A histidine stood at the center of the binding site on CowN, the N(2)-fixation sustaining protein of Magnetospirillum, sharing a helical face with several leucines and two adjacent tyrosines. A 91-residue minibinder laid its five strands against this face. Structures and binding effects alike came from computation, and nothing was measured at the bench.

Target sequence: MADLARYTSFTSIDFEGNMGAVLRHLRRYLDDPALTNPFWQRFEQRLSQAEAAERPLADKLLLLHSHVYYMVELFEDHDDEAALAALRLLEEECF

Starting binder: QKIAGIRLLVPKILTPEEVAKVAKAAAKKATGKDLKVTSSELIAEHKGISSRRFDLESPDGTRVAQAHVRSEKRRPDASELLIVIPEKDLQ

In silico complex, binder last:
């Protein structure tokens, strides 16, 4: 059986706020035609699907969880410290 | 509207069947419900990182929880599982 490191998020965690901050930073890049590519276009498709889903908060959180490393790379390539700070807070509070 | 997360670190790369078993056990502990995995979808496999999503439903077809596993080739002994459950479904 796997070792378990377990915690439960409490109601004081602002999931929507943390995700919104990261997504606002990310959208600035993805709305720029010069910076998009097929990988991020697929992410945008999945994000639209998540936003239209029955439980968009959960679907969006999982999508962001799957893309943390790619967002780190994107934000670092542009020296975007505000976006990196938002992403670190998302990782620390919501994952 | 409000959610809770359960984070589990697992010391190996799990097959989808193994993830489903772990996710169902964790969700049962948190909700008191025997859930079934009704979907499994590869979300991303890029730059040595693989991630897969699972939906967990009650027998009546109501989605209760979602699970996500991500694994890195360079860290095969440290897979991460995140299970998301609406707060209203916690025990």
């Amino acid at each position: 059986m796997a070792d378990l490191a377990r915690y439960t998020s409490f109601t004081s965690i602002d999931f929507e706020g943390n995700m919104g901050a990261v997504l606002r930073h990310l959208r600035r890049y993805l709305d720029d035609p010069a910076l998009t590519n097929p990988f991020w276009q697929r992410f945008e498709q999945r994000l639209s699907q998540a936003e239209a889903a029955e439980r968009p908060l959960a679907d969006k959180l999982l999508l962001l969880h799957s893309h943390v490393y790619y967002m780190v790379e994107l934000f670092e390539d542009h020296d975007d410290e505000a976006a990196l700070a938002a992403l670190r807070l998302l990782e620390e509070e919501c994952f | 509207q409000k959610i809770a997360g359960i984070r589990l670190l697992v010391p190996k790369i799990l097959t989808p069947e193994e993830v489903a078993k772990v996710a169902k056990a964790a969700a049962k502990k948190a909700t008191g419900k025997d859930l079934k995995v009704t979907s499994s979808e590869l979300i991303a496999e890029h730059k040595g990182i693989s991630s897969r999503r699972f939906d967990l439903e009650s027998p009546d077809g109501t989605r209760v929880a979602q699970a996500h596993v991500r694994s890195e080739k360079r860290r095969p002994d440290a897979s991460e599982l995140l299970i998301v459950i609406p707060e209203k479904d916690l025990q």

The histidine, target H65, met binder residues H68, R70, E80 and L82. Around this center, binder E41, K47 and R53 formed salt bridges with target R46, E73 and D59, respectively. Each mutant was made from, and compared with, the incumbent, meaning the best design up to that point.

## Mutant 1: R70A

Binder R70, on strand 4, lay against target H65, hydrogen-bonded to its backbone and formed a salt bridge with target E91. Cutting it back to alanine was computed to be unfavorable. A70 made no lasting contact, and binder L82 lost target F95, suggesting that a methyl group left this central patch poorly covered.

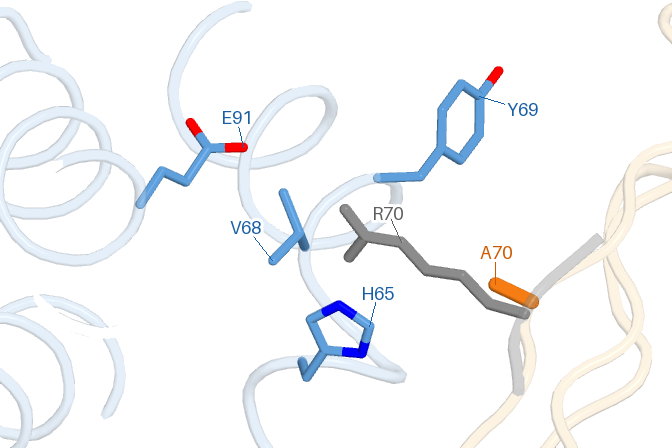
R70A beside target H65, V68, Y69 and E91, with the old side chain gray, the new one orange and target residues blue. Only one of the repeated predictions is pictured each time, with dashes for its possible hydrogen bonds; only those that persist from model to model count as bonds in the text.

## Mutant 2: K29S, E41F and E72D

Binder K29, on helix 1, had no steady target partner, E41 on strand 2 paired with target R46, and E72 on strand 4 grazed target Y69. The predicted effect was negative. None of the new residues engaged CowN, and binder I43 also left target R46, although binder R74 reached target Y69. The lost salt bridge was a plausible cause but was not isolated.

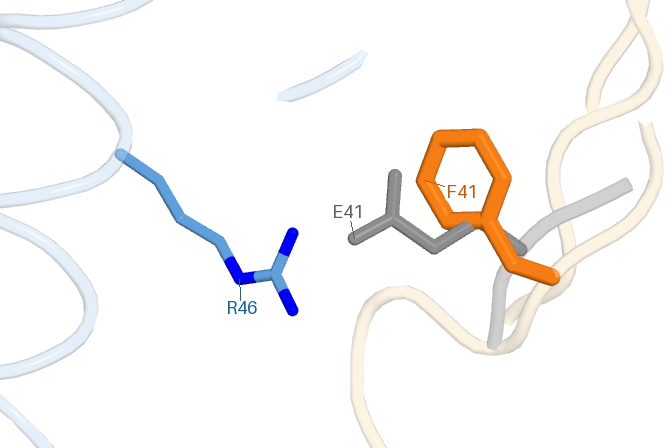
E41F and target R46.

## Mutant 3: R53I

On strand 3, binder R53 paired its charge with target D59. Isoleucine here was computed to be unfavorable. It only brushed target L62, and several packing contacts elsewhere lapsed. A short, nonpolar side chain probably offered nothing to replace the polar interaction.

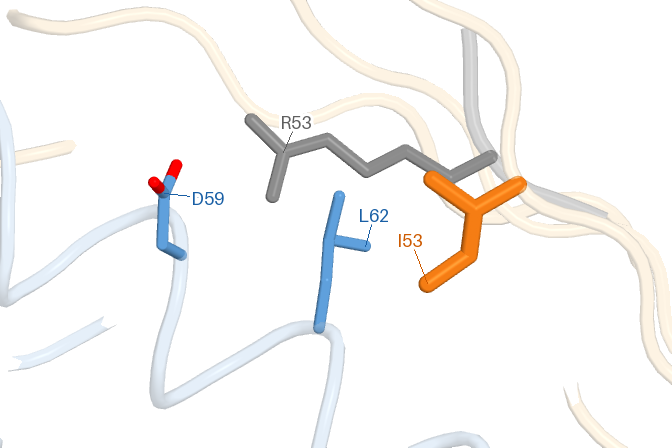
R53I near target D59 and L62.

## Mutant 4: E87H

The binder's loop residue E87 rested on target T11. Histidine left predicted binding about the same, and the starting design remained the incumbent. H87 had no steady partner, so the T11 contact seemed to contribute little.

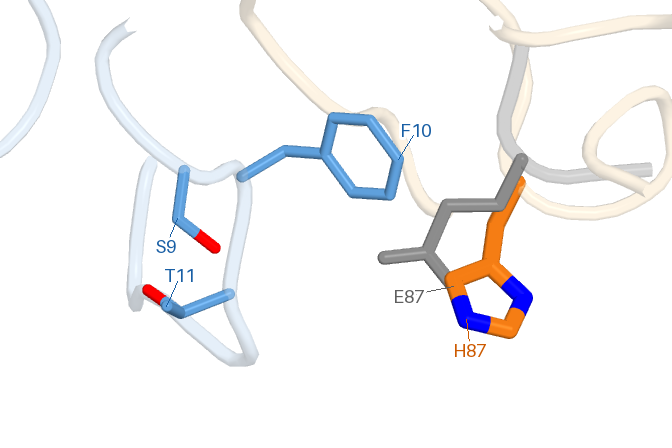
E87H alongside target S9, F10 and T11.

## Mutant 5: L9F, E41R and E80L

Binder L9, on strand 1, skimmed target D3, L4 and A5, while E41 paired with target R46. E80, on strand 5, lay against target H65 and hydrogen-bonded to it. Together the changes had a strongly negative predicted effect. The binder could not be placed reliably on CowN, so no contacts were available to explain the loss.

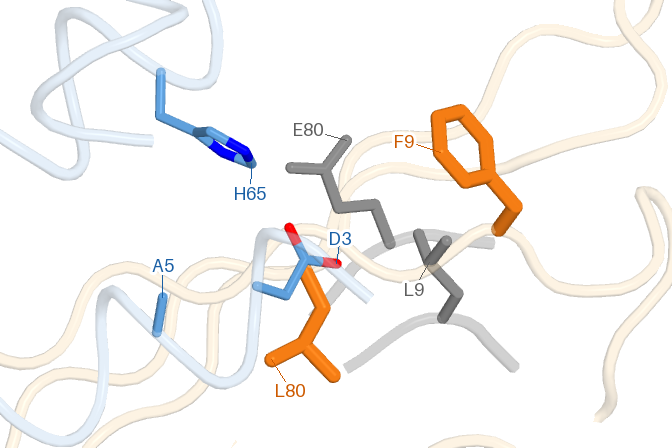
E80L and L9F with target D3, A5 and H65.

## Mutant 6: E72R

Binder E72 made only glancing contact with target Y69. Reversing its charge was computed to be favorable, and this mutant became the incumbent. R72 hydrogen-bonded to the tyrosine, and binder E80 left target H65 to do likewise. Arginine's reach probably helped, as did the ability of a tyrosine hydroxyl to accept one hydrogen bond while donating another.

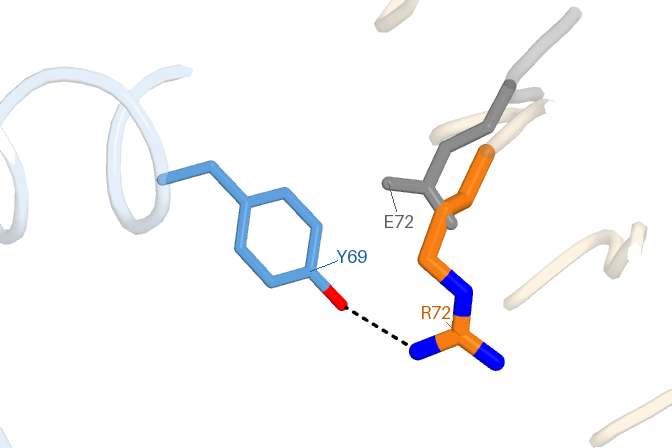
E72R and target Y69.

## Mutant 7: R7K, E41R and R63Q

Binder R7, on strand 1, hydrogen-bonded to the backbone of target E92 and leaned on target F95. Binder E41 paired with target R46, and loop residue R63 shared a backbone hydrogen bond with target R55. The combination was computed to be highly unfavorable. K7 made only a main-chain bond with target R6, Q63 lost contact, and the new bonds to target Y69 disappeared. Binder R41 sat near the equally positive target R46, making repulsion one possible cause among several.

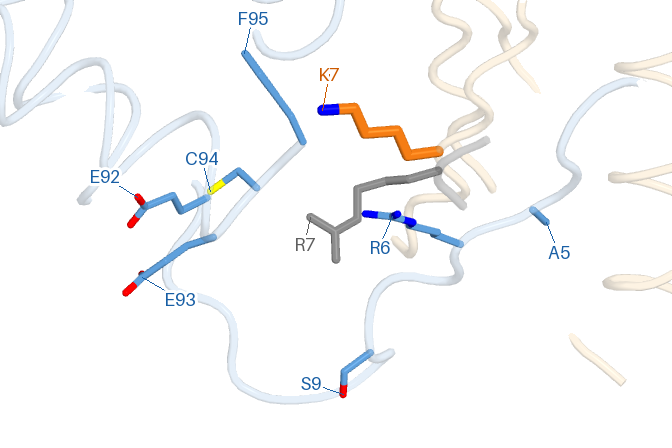
R7K among target R6, E92, E93 and F95.

## Mutant 8: E45L

Binder E45, on strand 2, lay just within reach of target Y70. With leucine, the predicted effect was negative. The binder shifted, setting L45 against target V68 and E91 with a main-chain bond to target Y69. Its contacts with target R46 and the packing of binder R7 on target F95 were lost, apparently costing more than the new position returned.

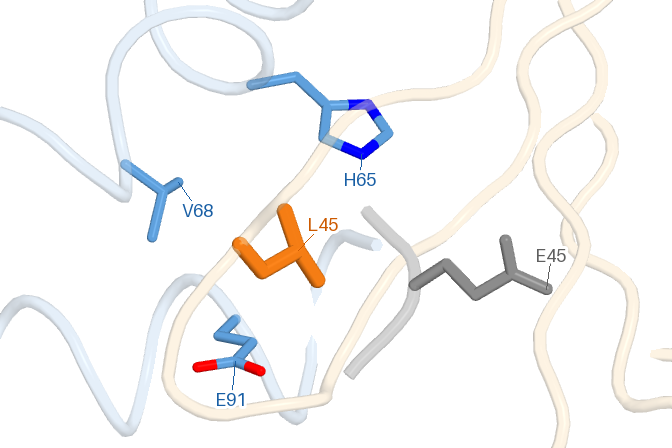
E45L with target H65, V68 and E91, the old binder overlaid on the new pose.

## Mutant 9: I6Y

Binder I6, on strand 1, lightly touched target R6. Tyrosine was computed to be unfavorable. Y6 grazed target L4 instead, and binder Q1 gained contacts with target P56 and L57. These contacts did not explain the decline.

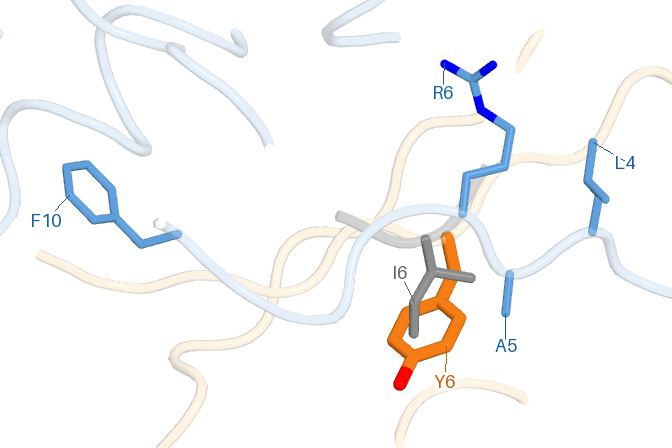
I6Y near target L4, A5, R6 and F10.

## Mutant 10: I6Y, E41W and E45Y

Aromatic rings replaced binder I6 and E45, which brushed target R6 and Y70, and binder E41, the partner of target R46. The predicted effect was large and negative. The binder shifted again: Y45 settled against target H65, V68 and E91, Y6 made only faint contacts and W41 held none. Binder H46 also lost its backbone bond to target Y70. The resemblance to E45L suggested a role for position 45, though the changes could not be separated.

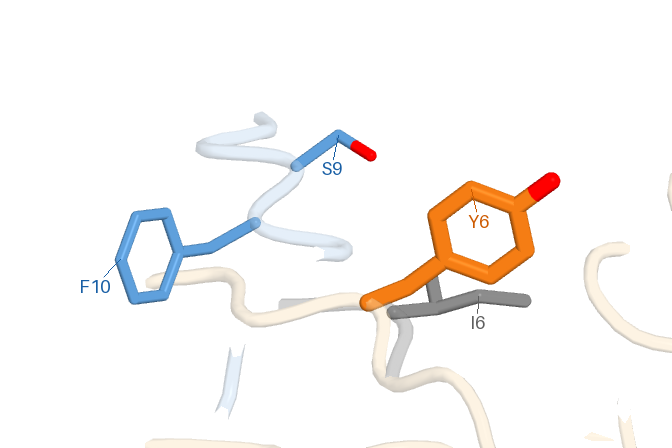
I6Y with target S9 and F10, the old binder overlaid on the new pose.

## Mutant 11: H68S

Binder H68, on strand 4, pressed against target L62, H65 and S66 and hydrogen-bonded to that histidine. The predicted effect of serine was positive, and H68S joined E72R in the incumbent. S68 kept the hydrogen bond and still touched target L62 and H65. A small hydroxyl group may have supplied the useful polar contact with less crowding than a ring.

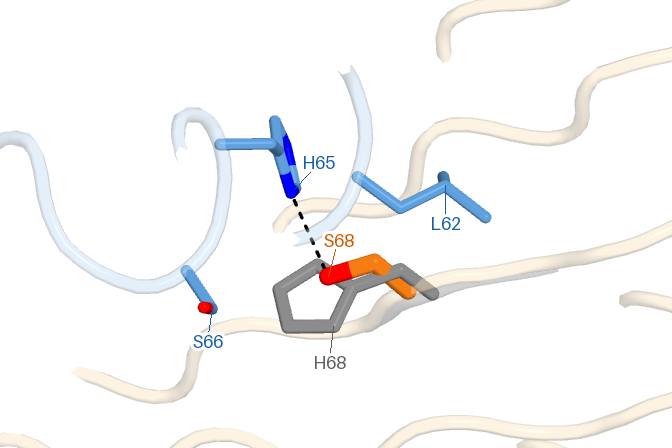
H68S facing target L62, H65 and S66.

## Mutant 12: R70L

Binder R70 now lay against both target H65 and Y69, retaining its backbone bond to the former and its salt bridge with target E91. Leucine was computed to be neutral and was not kept. L70 gave up both polar interactions but covered target H65, S66 and Y69. Set beside the alanine result, albeit from an earlier incumbent, this suggested that coverage mattered more than charge.

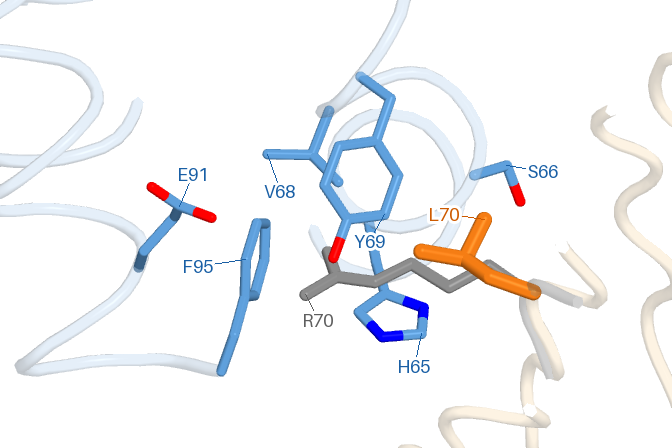
R70L amid target H65, S66, Y69 and E91.

## Mutant 13: K2R, G5I and A78R

Binder loop residues K2 and A78 had no steady target partners, and G5 on strand 1 scarcely reached target T8. The set was computed to be favorable, and all three changes were carried forward. I5 nestled against target F15 and C94, whereas R2 only grazed target T11 and R78 stayed free. Added hydrophobic packing was the likeliest explanation, but G5I was never tried alone.

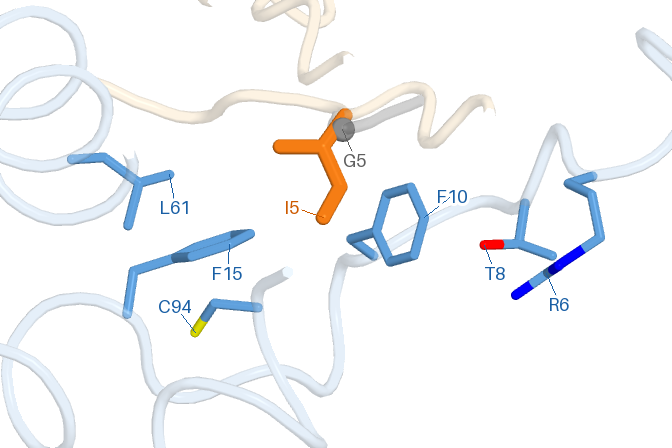
G5I with target T8, F10, F15, L61 and C94.

## Mutant 14: R53H

Binder R53 still formed its salt bridge with target D59. Histidine made little predicted difference, and the incumbent stood. H53 lay against target L62, hydrogen-bonding to its backbone and to target S66. These bonds, which an isoleucine side chain could not make, probably compensated for the lost charge pair.

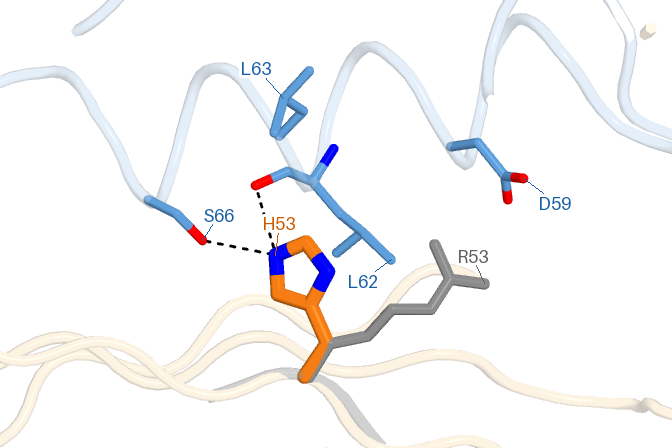
R53H beside target D59, L62, L63 and S66.

## Mutant 15: R63W

Binder R63 had by now added a salt bridge with target E54 to its backbone bond with target R55. The predicted effect of tryptophan was negligible, so arginine stayed. W63 found no steady partner, while binder A4 and A30 reached target F10 and Y7. Either the loop's contacts mattered little or the gains elsewhere offset them.

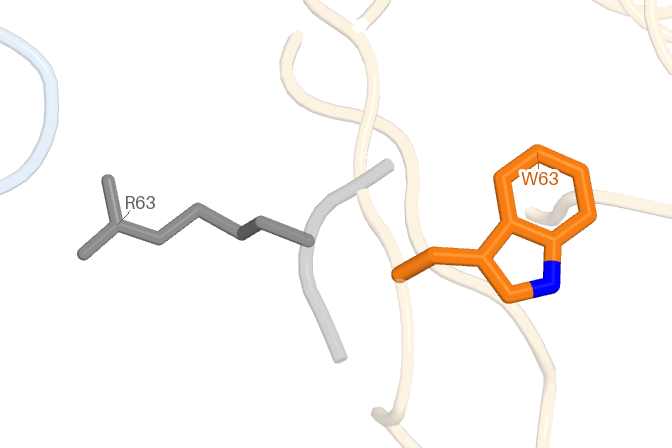
R63W, with the old binder overlaid on the new pose and no target residue near enough to draw.

## Mutant 16: L8Y

Binder L8, on strand 1, sat against target L4. Tyrosine was computed to be about equivalent and was not adopted. Y8 leaned on target R6 instead, apparently trading one contact along this target loop for another of similar value.

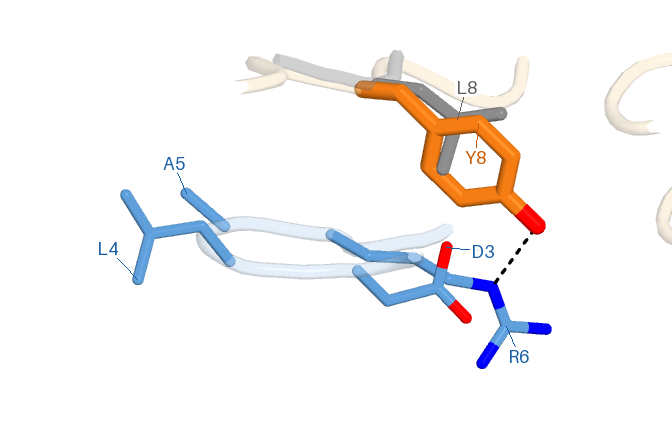
L8Y alongside target D3, L4, A5 and R6.

## Mutant 17: R70N

Binder R70 still spanned target H65, Y69 and E91. With asparagine, predicted binding was essentially unchanged, and the incumbent was retained. N70 lost the salt bridge and the tyrosine contact but kept both interactions with target H65. Contact with that histidine, shared by arginine, leucine and asparagine but not alanine, thus appeared to be this position's main contribution.

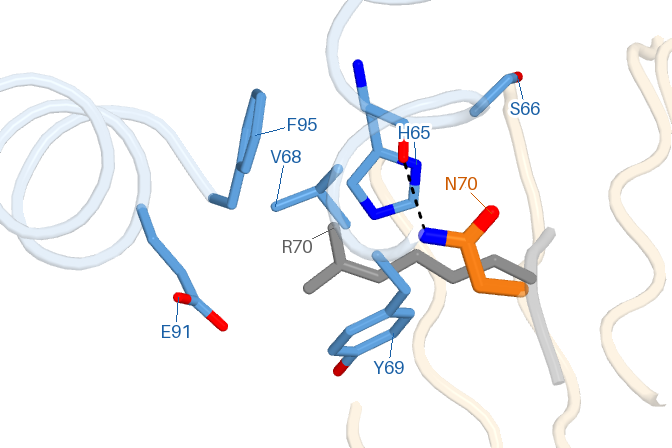
R70N near target H65, S66, Y69 and E91.

## Mutant 18: E45F, S68H and E87L

Binder E45 skimmed target Y70, and E87 no longer had a steady partner. Binder S68 touched target L62 and hydrogen-bonded to target H65 and S66. This mutant was computed to be strongly unfavorable. F45 and L87 made only marginal contacts, H68 lacked the hydrogen bond to target S66, and binder R72 lost its bond to target Y69. Undoing H68S probably contributed, although its share was unknown.

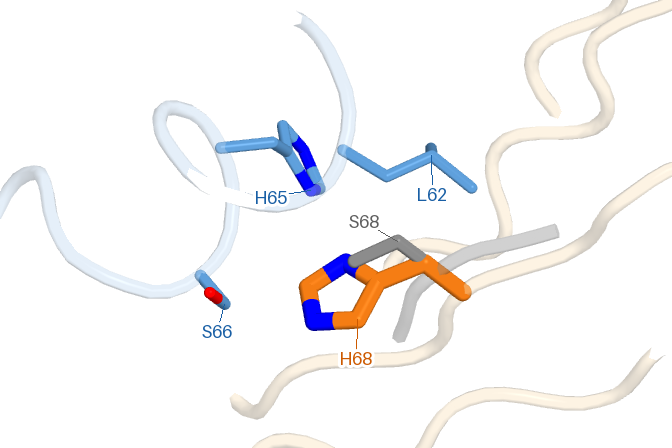
S68H facing target L62, H65 and S66.

## Mutant 19: S51W, E80D and E87G

Binder S51, on strand 3, rested on target S66, E80 hydrogen-bonded to target Y69, and E87 was unengaged. The predicted effect was sharply negative. No dependable arrangement of the complex emerged. Tryptophan may have been too large for the serine's space, but no contacts were available to distinguish this from the effects of the other changes.

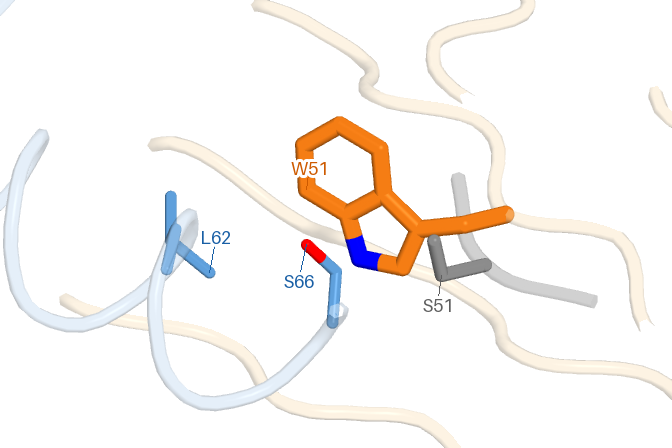
S51W with target L62 and S66.

## What the predictions favored

The best design was mutant 13, carrying K2R, G5I, H68S, E72R and A78R. Its predicted binding was far better than that of the starting design, and its interface was modelled with confidence.

Final binder: QRIAIIRLLVPKILTPEEVAKVAKAAAKKATGKDLKVTSSELIAEHKGISSRRFDLESPDGTRVAQASVRSRKRRPDRSELLIVIPEKDLQ

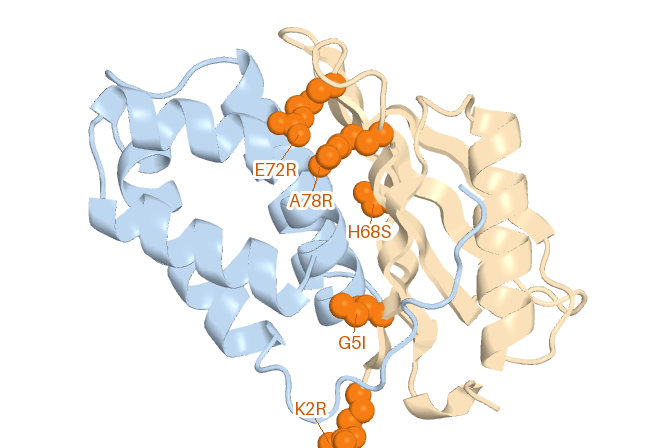
The final complex, with the target pale blue, the binder pale orange and side chains that differ from the start as orange spheres.

At the center, the predictions favored a close fit over target L62, H65, S66 and Y69. This meant a small polar residue at binder position 68, a long hydrogen-bond donor at 72, and enough side chain at 70 to reach target H65, whether charged or not. Binder position 53 suited residues able to form polar bonds. Beside this center, binder I3, I5, L82 and V84 supplied hydrophobic packing around target F15, L62 and C94, although their individual contributions were not isolated. Binder H46 and I49 held target Y70 and were never varied.

Binder positions 8, 63 and 87 each tolerated a substitution without predicted gain. The predictions disfavored alanine at 70, isoleucine at 53, tyrosine at 6 and leucine at 45. Less certainly, because the evidence came from combined changes, they argued against aromatic bulk at 45 or 51, and for keeping binder E80 and an acidic residue at 41 opposite target R46.